# Nanobody mutations against a Paenibacillus AbiEii toxin

The target is the nucleotidyl transferase AbiEii toxin of a type IV toxin-antitoxin system from Paenibacillus.

Target sequence: MSIRGRIEQALASIAQLTAGSGAPWIVGGSAGLMLRGAVLTSEPRDLDLYTDEADVDRLHALLQPFSTDIPVLDETGIYRSRLSHYLIDDVPVELVGGFVVRAHDSCYETQVRSLLLPYAQQVTVGRGGSAPVATVSVVPLAHELWFNVLRDRPDRYELIIEAYCEDEARHKPALEQLESRNQLSAALKAEVRRWIAEQRVGQLI

Starting nanobody, numbered sequentially along the chain: QLQLVESGGGLVQAGGSMRLSCAASRNVSNIYMGWHRQAPGKQRELVAKIFGEYTNYADSVKGRFTISRDNTKNTVYLQMNSLKVEDTAVYYCAAEIHMAGGPYWGQGTQVTVSS

Predicted complex (target, then binder):
Amino acid sequence: MSIRGRIEQALASIAQLTAGSGAPWIVGGSAGLMLRGAVLTSEPRDLDLYTDEADVDRLHALLQPFSTDIPVLDETGIYRSRLSHYLIDDVPVELVGGFVVRAHDSCYETQVRSLLLPYAQQVTVGRGGSAPVATVSVVPLAHELWFNVLRDRPDRYELIIEAYCEDEARHKPALEQLESRNQLSAALKAEVRRWIAEQRVGQLI
Amino acid sequence: QLQLVESGGGLVQAGGSMRLSCAASRNVSNIYMGWHRQAPGKQRELVAKIFGEYTNYADSVKGRFTISRDNTKNTVYLQMNSLKVEDTAVYYCAAEIHMAGGPYWGQGTQVTVSS
């Protein structure tokens, strides 16, 4: 089974384990970018899931047979979240609850139920696996853009801006909602807009 | 504040062995830990990562390198066997505190494999 096939099988298993619960979760990170069709320099070998703080314990209970720890608050560097870990179909899975990033005079808090899920990309996964085929949600590009800007990852946010500009009308509403619901500095918002404008005129970095 | 200090690098002949150590300034048992390397003129690449009993290796080192940890000493090790000239690089210890957050890096340790 390919690396991508293993990731998709694990996602289909998670979708089955959480089916009917109403517990919200969404795929982010390198696996999310791969599922959107991004070409990464290395294929992701693990899964990064987000949920809201209020939903952490319910999701943990549903995934608990595969857990390798318990949900614990972590506050390190610019990040704050409740973290828990699982091994599902030989894929390491990290559940990130109530994620907050504080950097560059800015504060970004993920809002999975109210923002990320409504603007998510839907992806079908698990074809040819043992679990039923499932549809999973992937974080909007706006999440990846601001997360990677705040953590100073130009290798990531430059790729994300390129993808954003390929269909700006599709991705812009999520970006506007994310910016309106968070405390992002005016200077940094102006920088992001400048980078988008530069990409739009076809200048490659 | 998390600090990572690598040690154990140096010069070794091809076919030889070397063990790198990474001492963390706090308990890291709940964090993915790993080793990355950067050869001259190349991008930094993952070599190995560990969380609990889970380990993962780059294809180029699988079967030759072993990552391990001693949580009582807050230390992660990389045992490198059957070293090749291509393994010459600066090796960095990494802590991935959040999967989506960037890793904290040590200052790196040079490994030079001579033929």

All structures and effects on binding described here come from computation, not from experiment.

1. Q: What does I31W, in the nanobody's CDR1, do to the starting design?
A: Predicted binding is weaker, so the start remains the reference, the best design so far. Neither sequence can be placed reliably on the target, so contacts cannot explain the difference.

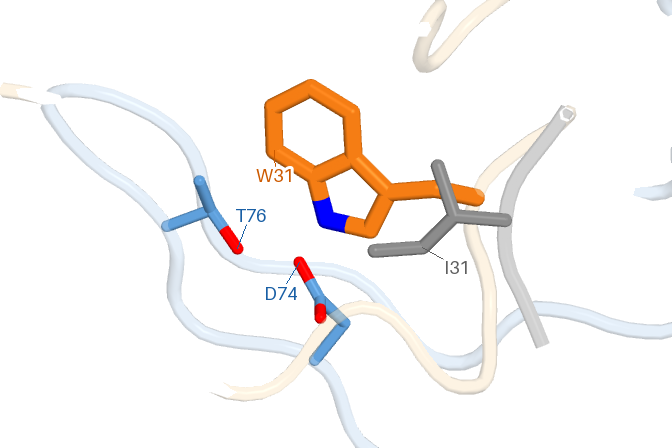
I31W near target D74 and T76, with the old side chain gray, the new one orange and target residues blue. Here and below, any dashes link polar atoms that lie close in one sampled model; the description keeps to bonds found in a majority of the models.

2. Q: How does F51V in CDR2 fare?
A: It is expected to enhance affinity and becomes the reference. The nanobody now has a credible pose, with V51 against H85 on a target strand. The compact valine may fit where a phenyl ring is too bulky.

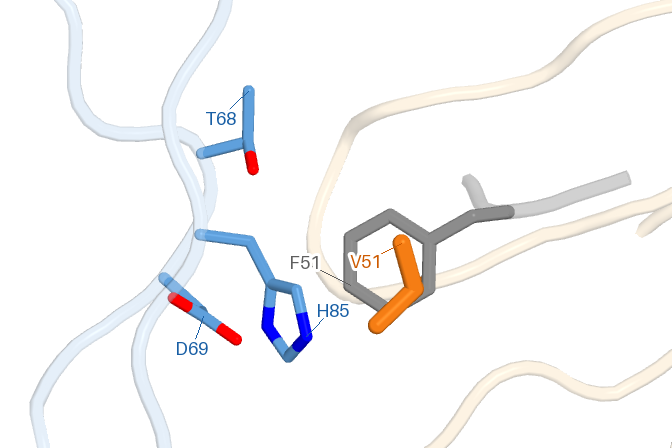
F51V with target T68, D69 and H85.

3. Q: What follows from R26H in CDR1?
A: The mutation is expected to reduce affinity and is dropped. R26 forms a salt bridge with target D74 and a hydrogen bond to target T76, whereas the variant has no reliable pose. Histidine, shorter and mostly uncharged, probably cannot replace arginine beside the carboxylate.

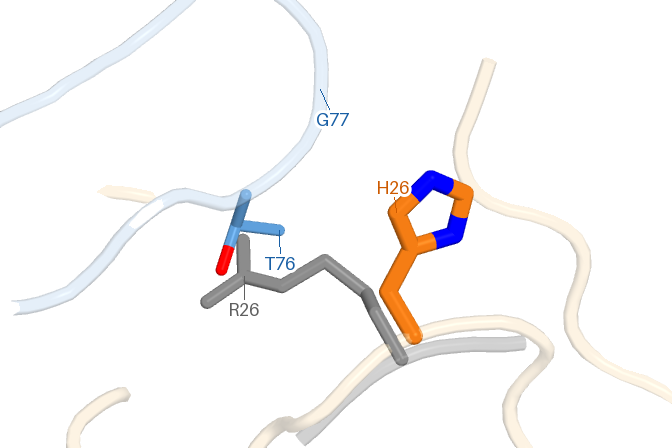
R26H with target T76 and G77, the old binder overlaid on the new pose.

4. Q: What happens when CDR1 takes N30D and Y32H together?
A: Predicted binding is much weaker, and the reference stands. N30 rests against target V72 and Y32 against target H85, but the variant's placement is uncertain. A charge beside valine or a smaller, more polar ring could be responsible; the pair does not separate them.

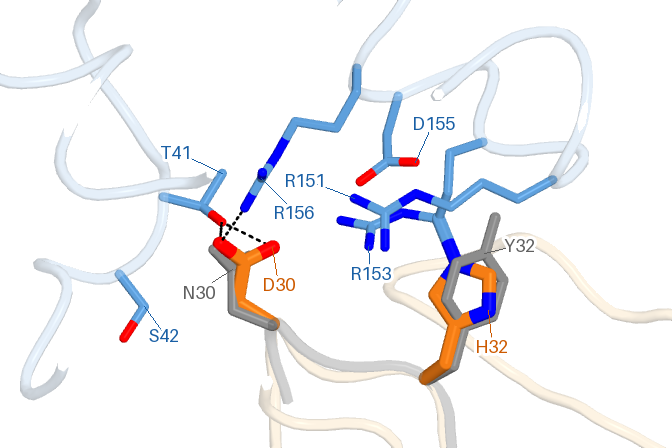
N30D and Y32H with target T41, S42, R151, R153, D155 and R156, the old binder overlaid on the new pose.

5. Q: What is the effect of A100Y in CDR3?
A: Predicted binding is stronger, and the mutation is kept. Alanine only grazes target Y79, F147 and R151. Tyrosine packs against target T76, Y79 and F99, and hydrogen-bonds to the side chain and backbone of target S81, while its own backbone bonds to Y79. It seems to fill an underused site that is both aromatic and polar. Neighbouring contacts shift too: binder I97 moves from target T76 to L83, and the backbone of binder H98 gains a bond to target E94.

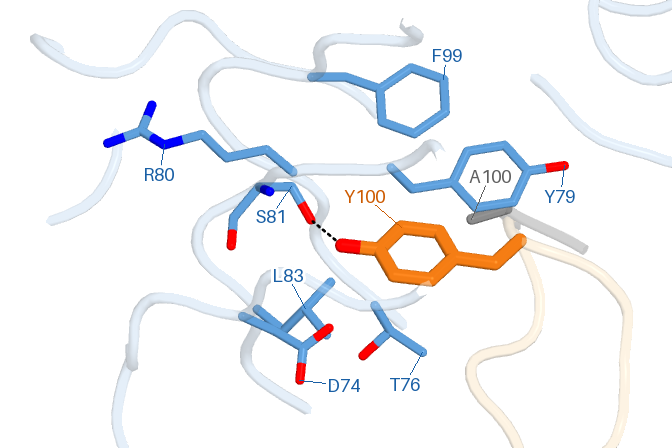
A100Y with target T76, Y79, S81, F99 and nearby residues.

6. Q: How does Y32T in CDR1 compare with the reference?
A: It is expected to reduce affinity sharply and is discarded. Y32 lies against target H85, and with threonine no dependable pose emerges. A short side chain probably cannot supply the reach and flat surface of the ring.

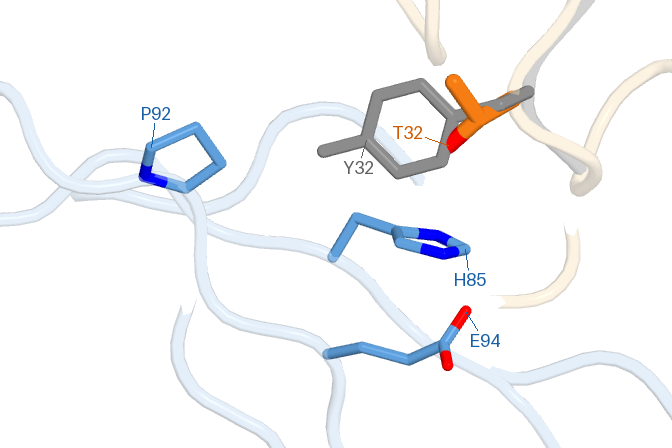
Y32T with target H85, P92 and E94.

7. Q: What does I97V in CDR3 do?
A: It is expected to enhance affinity and is carried forward. Both residues pack against target L83, so the difference may lie elsewhere. Binder R26 gains a hydrogen bond to the backbone of target E75, and binder Y100 trades its bond to the target's S81 backbone for one to D74. The smaller side chain may let the loops settle differently.

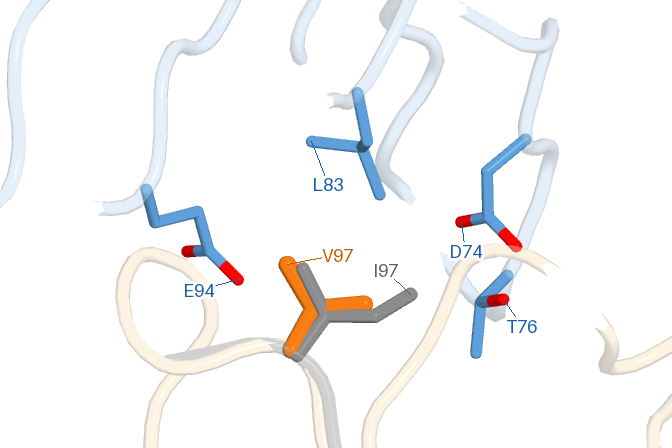
I97V with target D74, T76, L83 and E94.

8. Q: What comes of pairing E53T in CDR2 with G101D in CDR3?
A: Predicted binding is stronger, and both enter the reference. T53 keeps the backbone-to-backbone hydrogen bond with target T68 and adds a side-chain bond to that backbone. Where glycine hardly reaches target R151, D101 forms a salt bridge, and it also packs against and hydrogen-bonds to target Y79. These gains appear to outweigh lost backbone bonds from binder M99 to target R151 and binder Y100 to target Y79, though neither mutation can be credited alone.

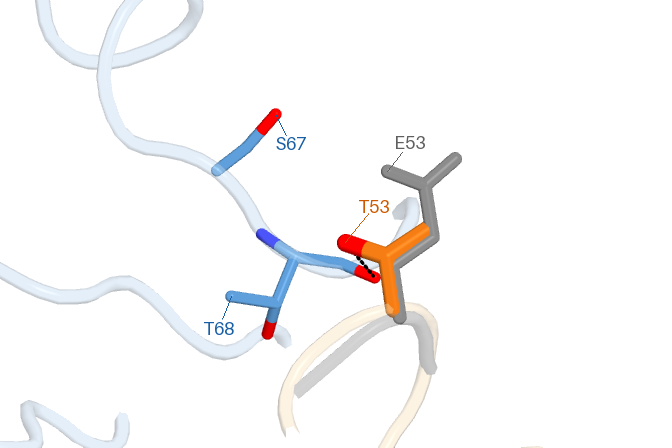
E53T with target S67 and T68.

9. Q: How does Y100F in CDR3 turn out?
A: Predicted binding is weaker, so tyrosine stays. Removing the hydroxyl removes its hydrogen bonds to target D74 and S81. The ring still meets target Y79 and F99 but shifts from T76 toward D48 and F147, and binder V97 leaves target L83. The hydroxyl probably helps position the loop.

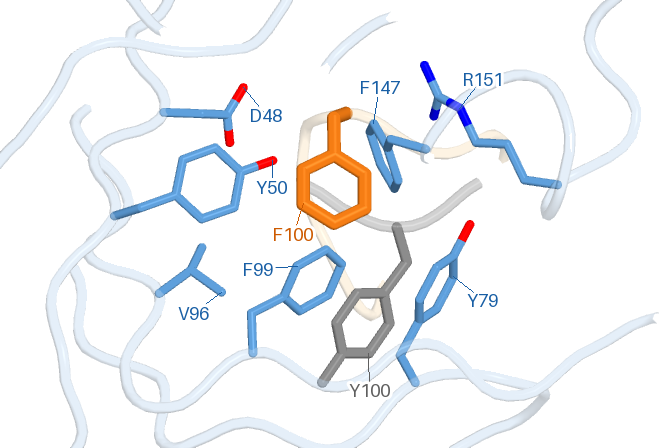
Y100F with target D48, Y79, F99, F147 and nearby residues, the old binder overlaid on the new pose.

10. Q: What is the result of H98P in CDR3?
A: Predicted binding is about the same, and the reference keeps histidine. H98 touches target D46 and bonds through its backbone to target E94. Proline, which lacks a backbone NH, simply packs against E94. That contact or a stiffer loop may offset the losses.

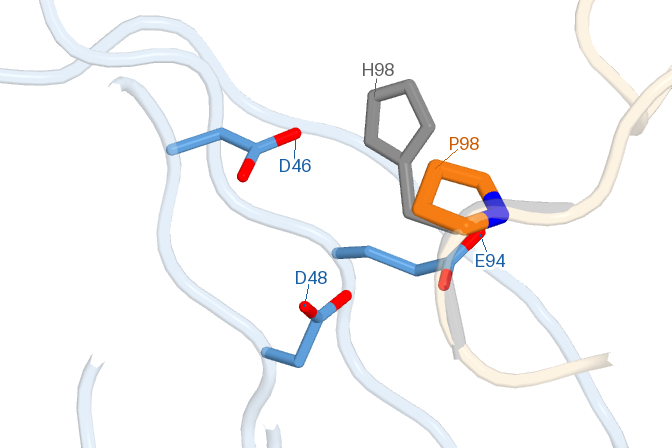
H98P with target D46, D48 and E94.

11. Q: What do N30Y in CDR1 and T53S in CDR2 do together?
A: They are expected to reduce affinity greatly, and neither is kept. Y30 retains contact with target V72 and adds hydrogen bonds to target D74 and H85. S53 keeps the backbone pairing with target T68 but loses the side-chain bond, and binder D101 loses its hydrogen bond to target Y79. These mixed changes do not explain so large a drop.

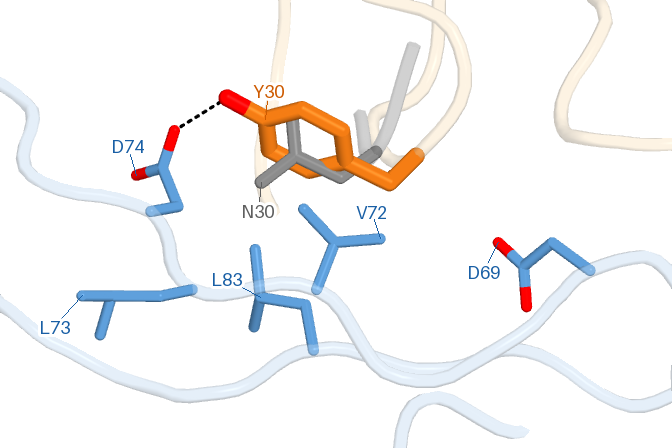
N30Y with target D69, V72, L73, D74 and L83.

12. Q: How does the design respond to V97E in CDR3?
A: Predicted binding is far weaker, and valine remains. V97 sits against target L83, while the variant has no trustworthy pose. Burying a carboxylate against leucine is likely to be costly, especially on an acidic surface.

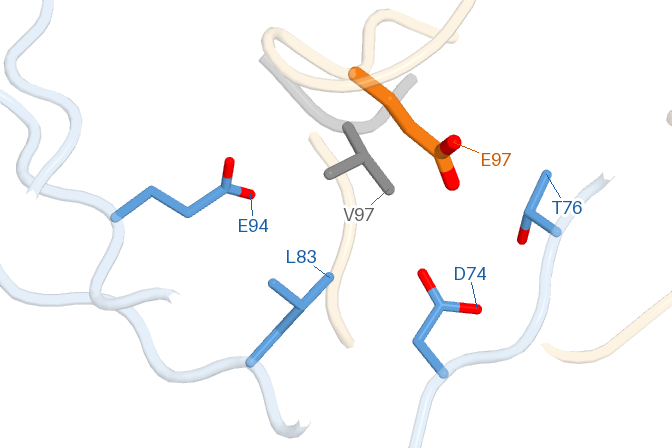
V97E with target D74, T76, L83 and E94.

13. Q: What happens with I31W in CDR1 plus M99A in CDR3?
A: The pair is expected to enhance affinity and becomes the reference. I31 only brushes target D74 and L83, whereas W31 lies against target D74 and T76 and hydrogen-bonds to D74. A99 gives up methionine's contacts with target Y50, V96, F99 and F147 but keeps those with D48 and E94, and binder H98 gains a hydrogen bond to target D48. I31W alone weakens predicted binding in the starting design, so its effect may depend on the other mutations, or M99A may supply the gain.

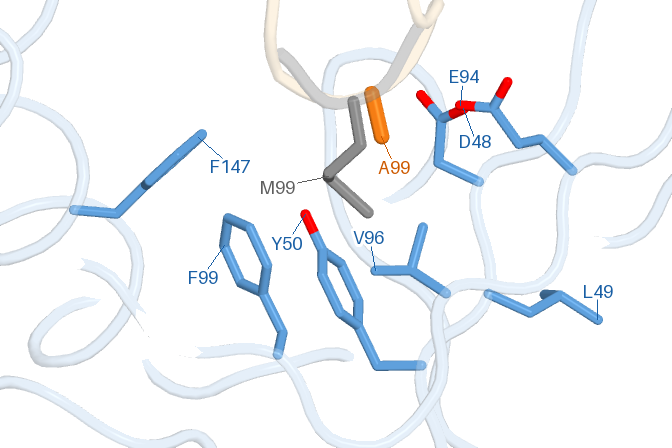
M99A with target D48, Y50, E94, V96, F99 and F147.

14. Q: What does Y100I in CDR3 do to this reference?
A: Predicted binding is much weaker, and the variant is set aside. Y100 now packs against target Y79, S81, L83, V96, F99 and F147, with hydrogen bonds to S81 and, through its backbone, Y79. Isoleucine keeps only the packing with Y79, V96 and F99, and its backbone bonds to target R151 instead. It probably lacks both the reach and the polar tip this site favors.

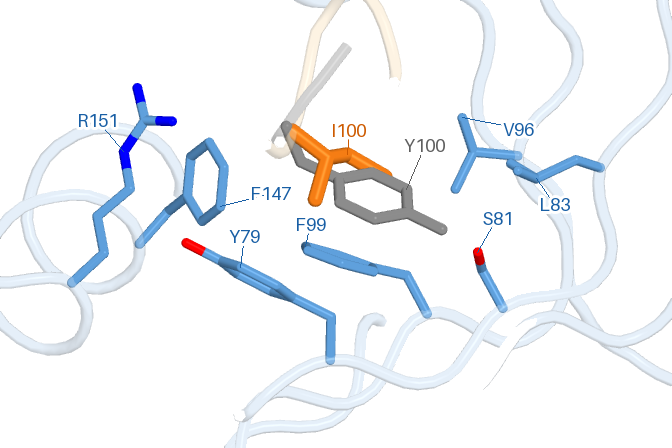
Y100I with target Y79, S81, L83, V96, F99, F147 and R151.

15. Q: How does Y100L fare at the same position?
A: It is expected to reduce affinity greatly, leaving the reference unchanged. Leucine sits against target D48, Y50 and F147, losing Y79 and S81. Binder V97 also parts from target L83, and binder H98 loses its bond to target D48. Hydrophobicity alone seems insufficient to hold CDR3 in place.

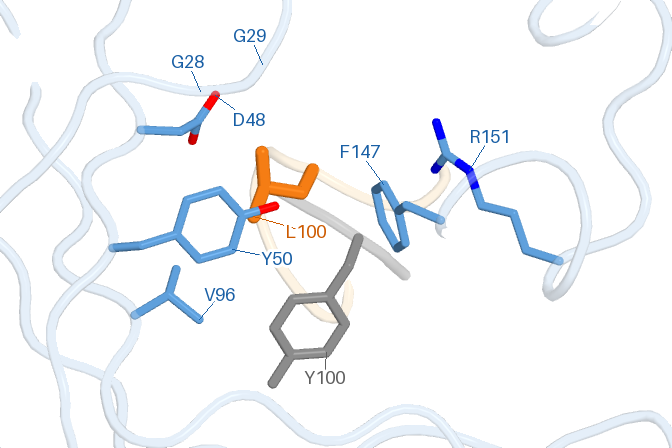
Y100L with target D48, Y50, F147, R151 and nearby residues.

The best design overall is variant 13, carrying I31W, F51V, E53T, I97V, M99A, A100Y and G101D. Its interface is modelled with confidence, and its predicted binding is far stronger than that of the start.

Final sequence: QLQLVESGGGLVQAGGSMRLSCAASRNVSNWYMGWHRQAPGKQRELVAKIVGTYTNYADSVKGRFTISRDNTKNTVYLQMNSLKVEDTAVYYCAAEVHAYDGPYWGQGTQVTVSS

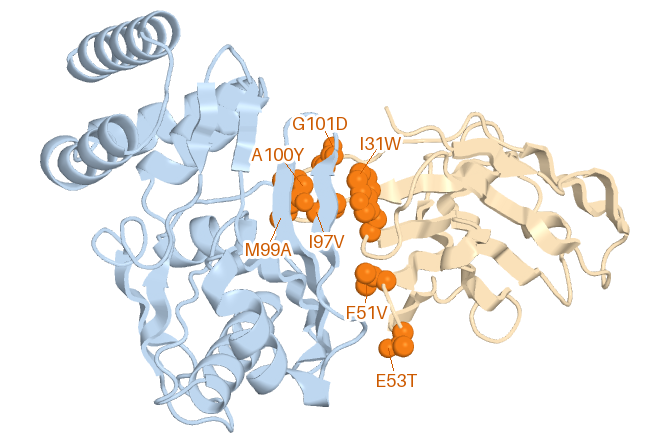
The final complex, with the target pale blue, the binder pale orange and side chains that differ from the start as orange spheres.

Against this target, the predictions favor tyrosine at binder position 100, with its ring among target Y79, L83, V96, F99 and F147 and its hydroxyl at S81. They also favor compact hydrophobic residues at binder positions 51 and 97, against target H85 and L83 respectively, tyrosine at 32 beside H85, and arginine at 26 opposite target D74.

Binder W31, T53, A99 and D101 are supported only as members of pairs, and D101 ends up packing against target Y79 without its salt bridge. Backbone bonds to target T68 and E94 round out the interface, although binder position 98 tolerates proline.

The predictions argue against phenylalanine or aliphatic residues at binder position 100, a negative charge at 97, histidine at 26 and threonine at 32. Binder N30 is prudently left alone, since both paired variants that replace it have much weaker predicted binding.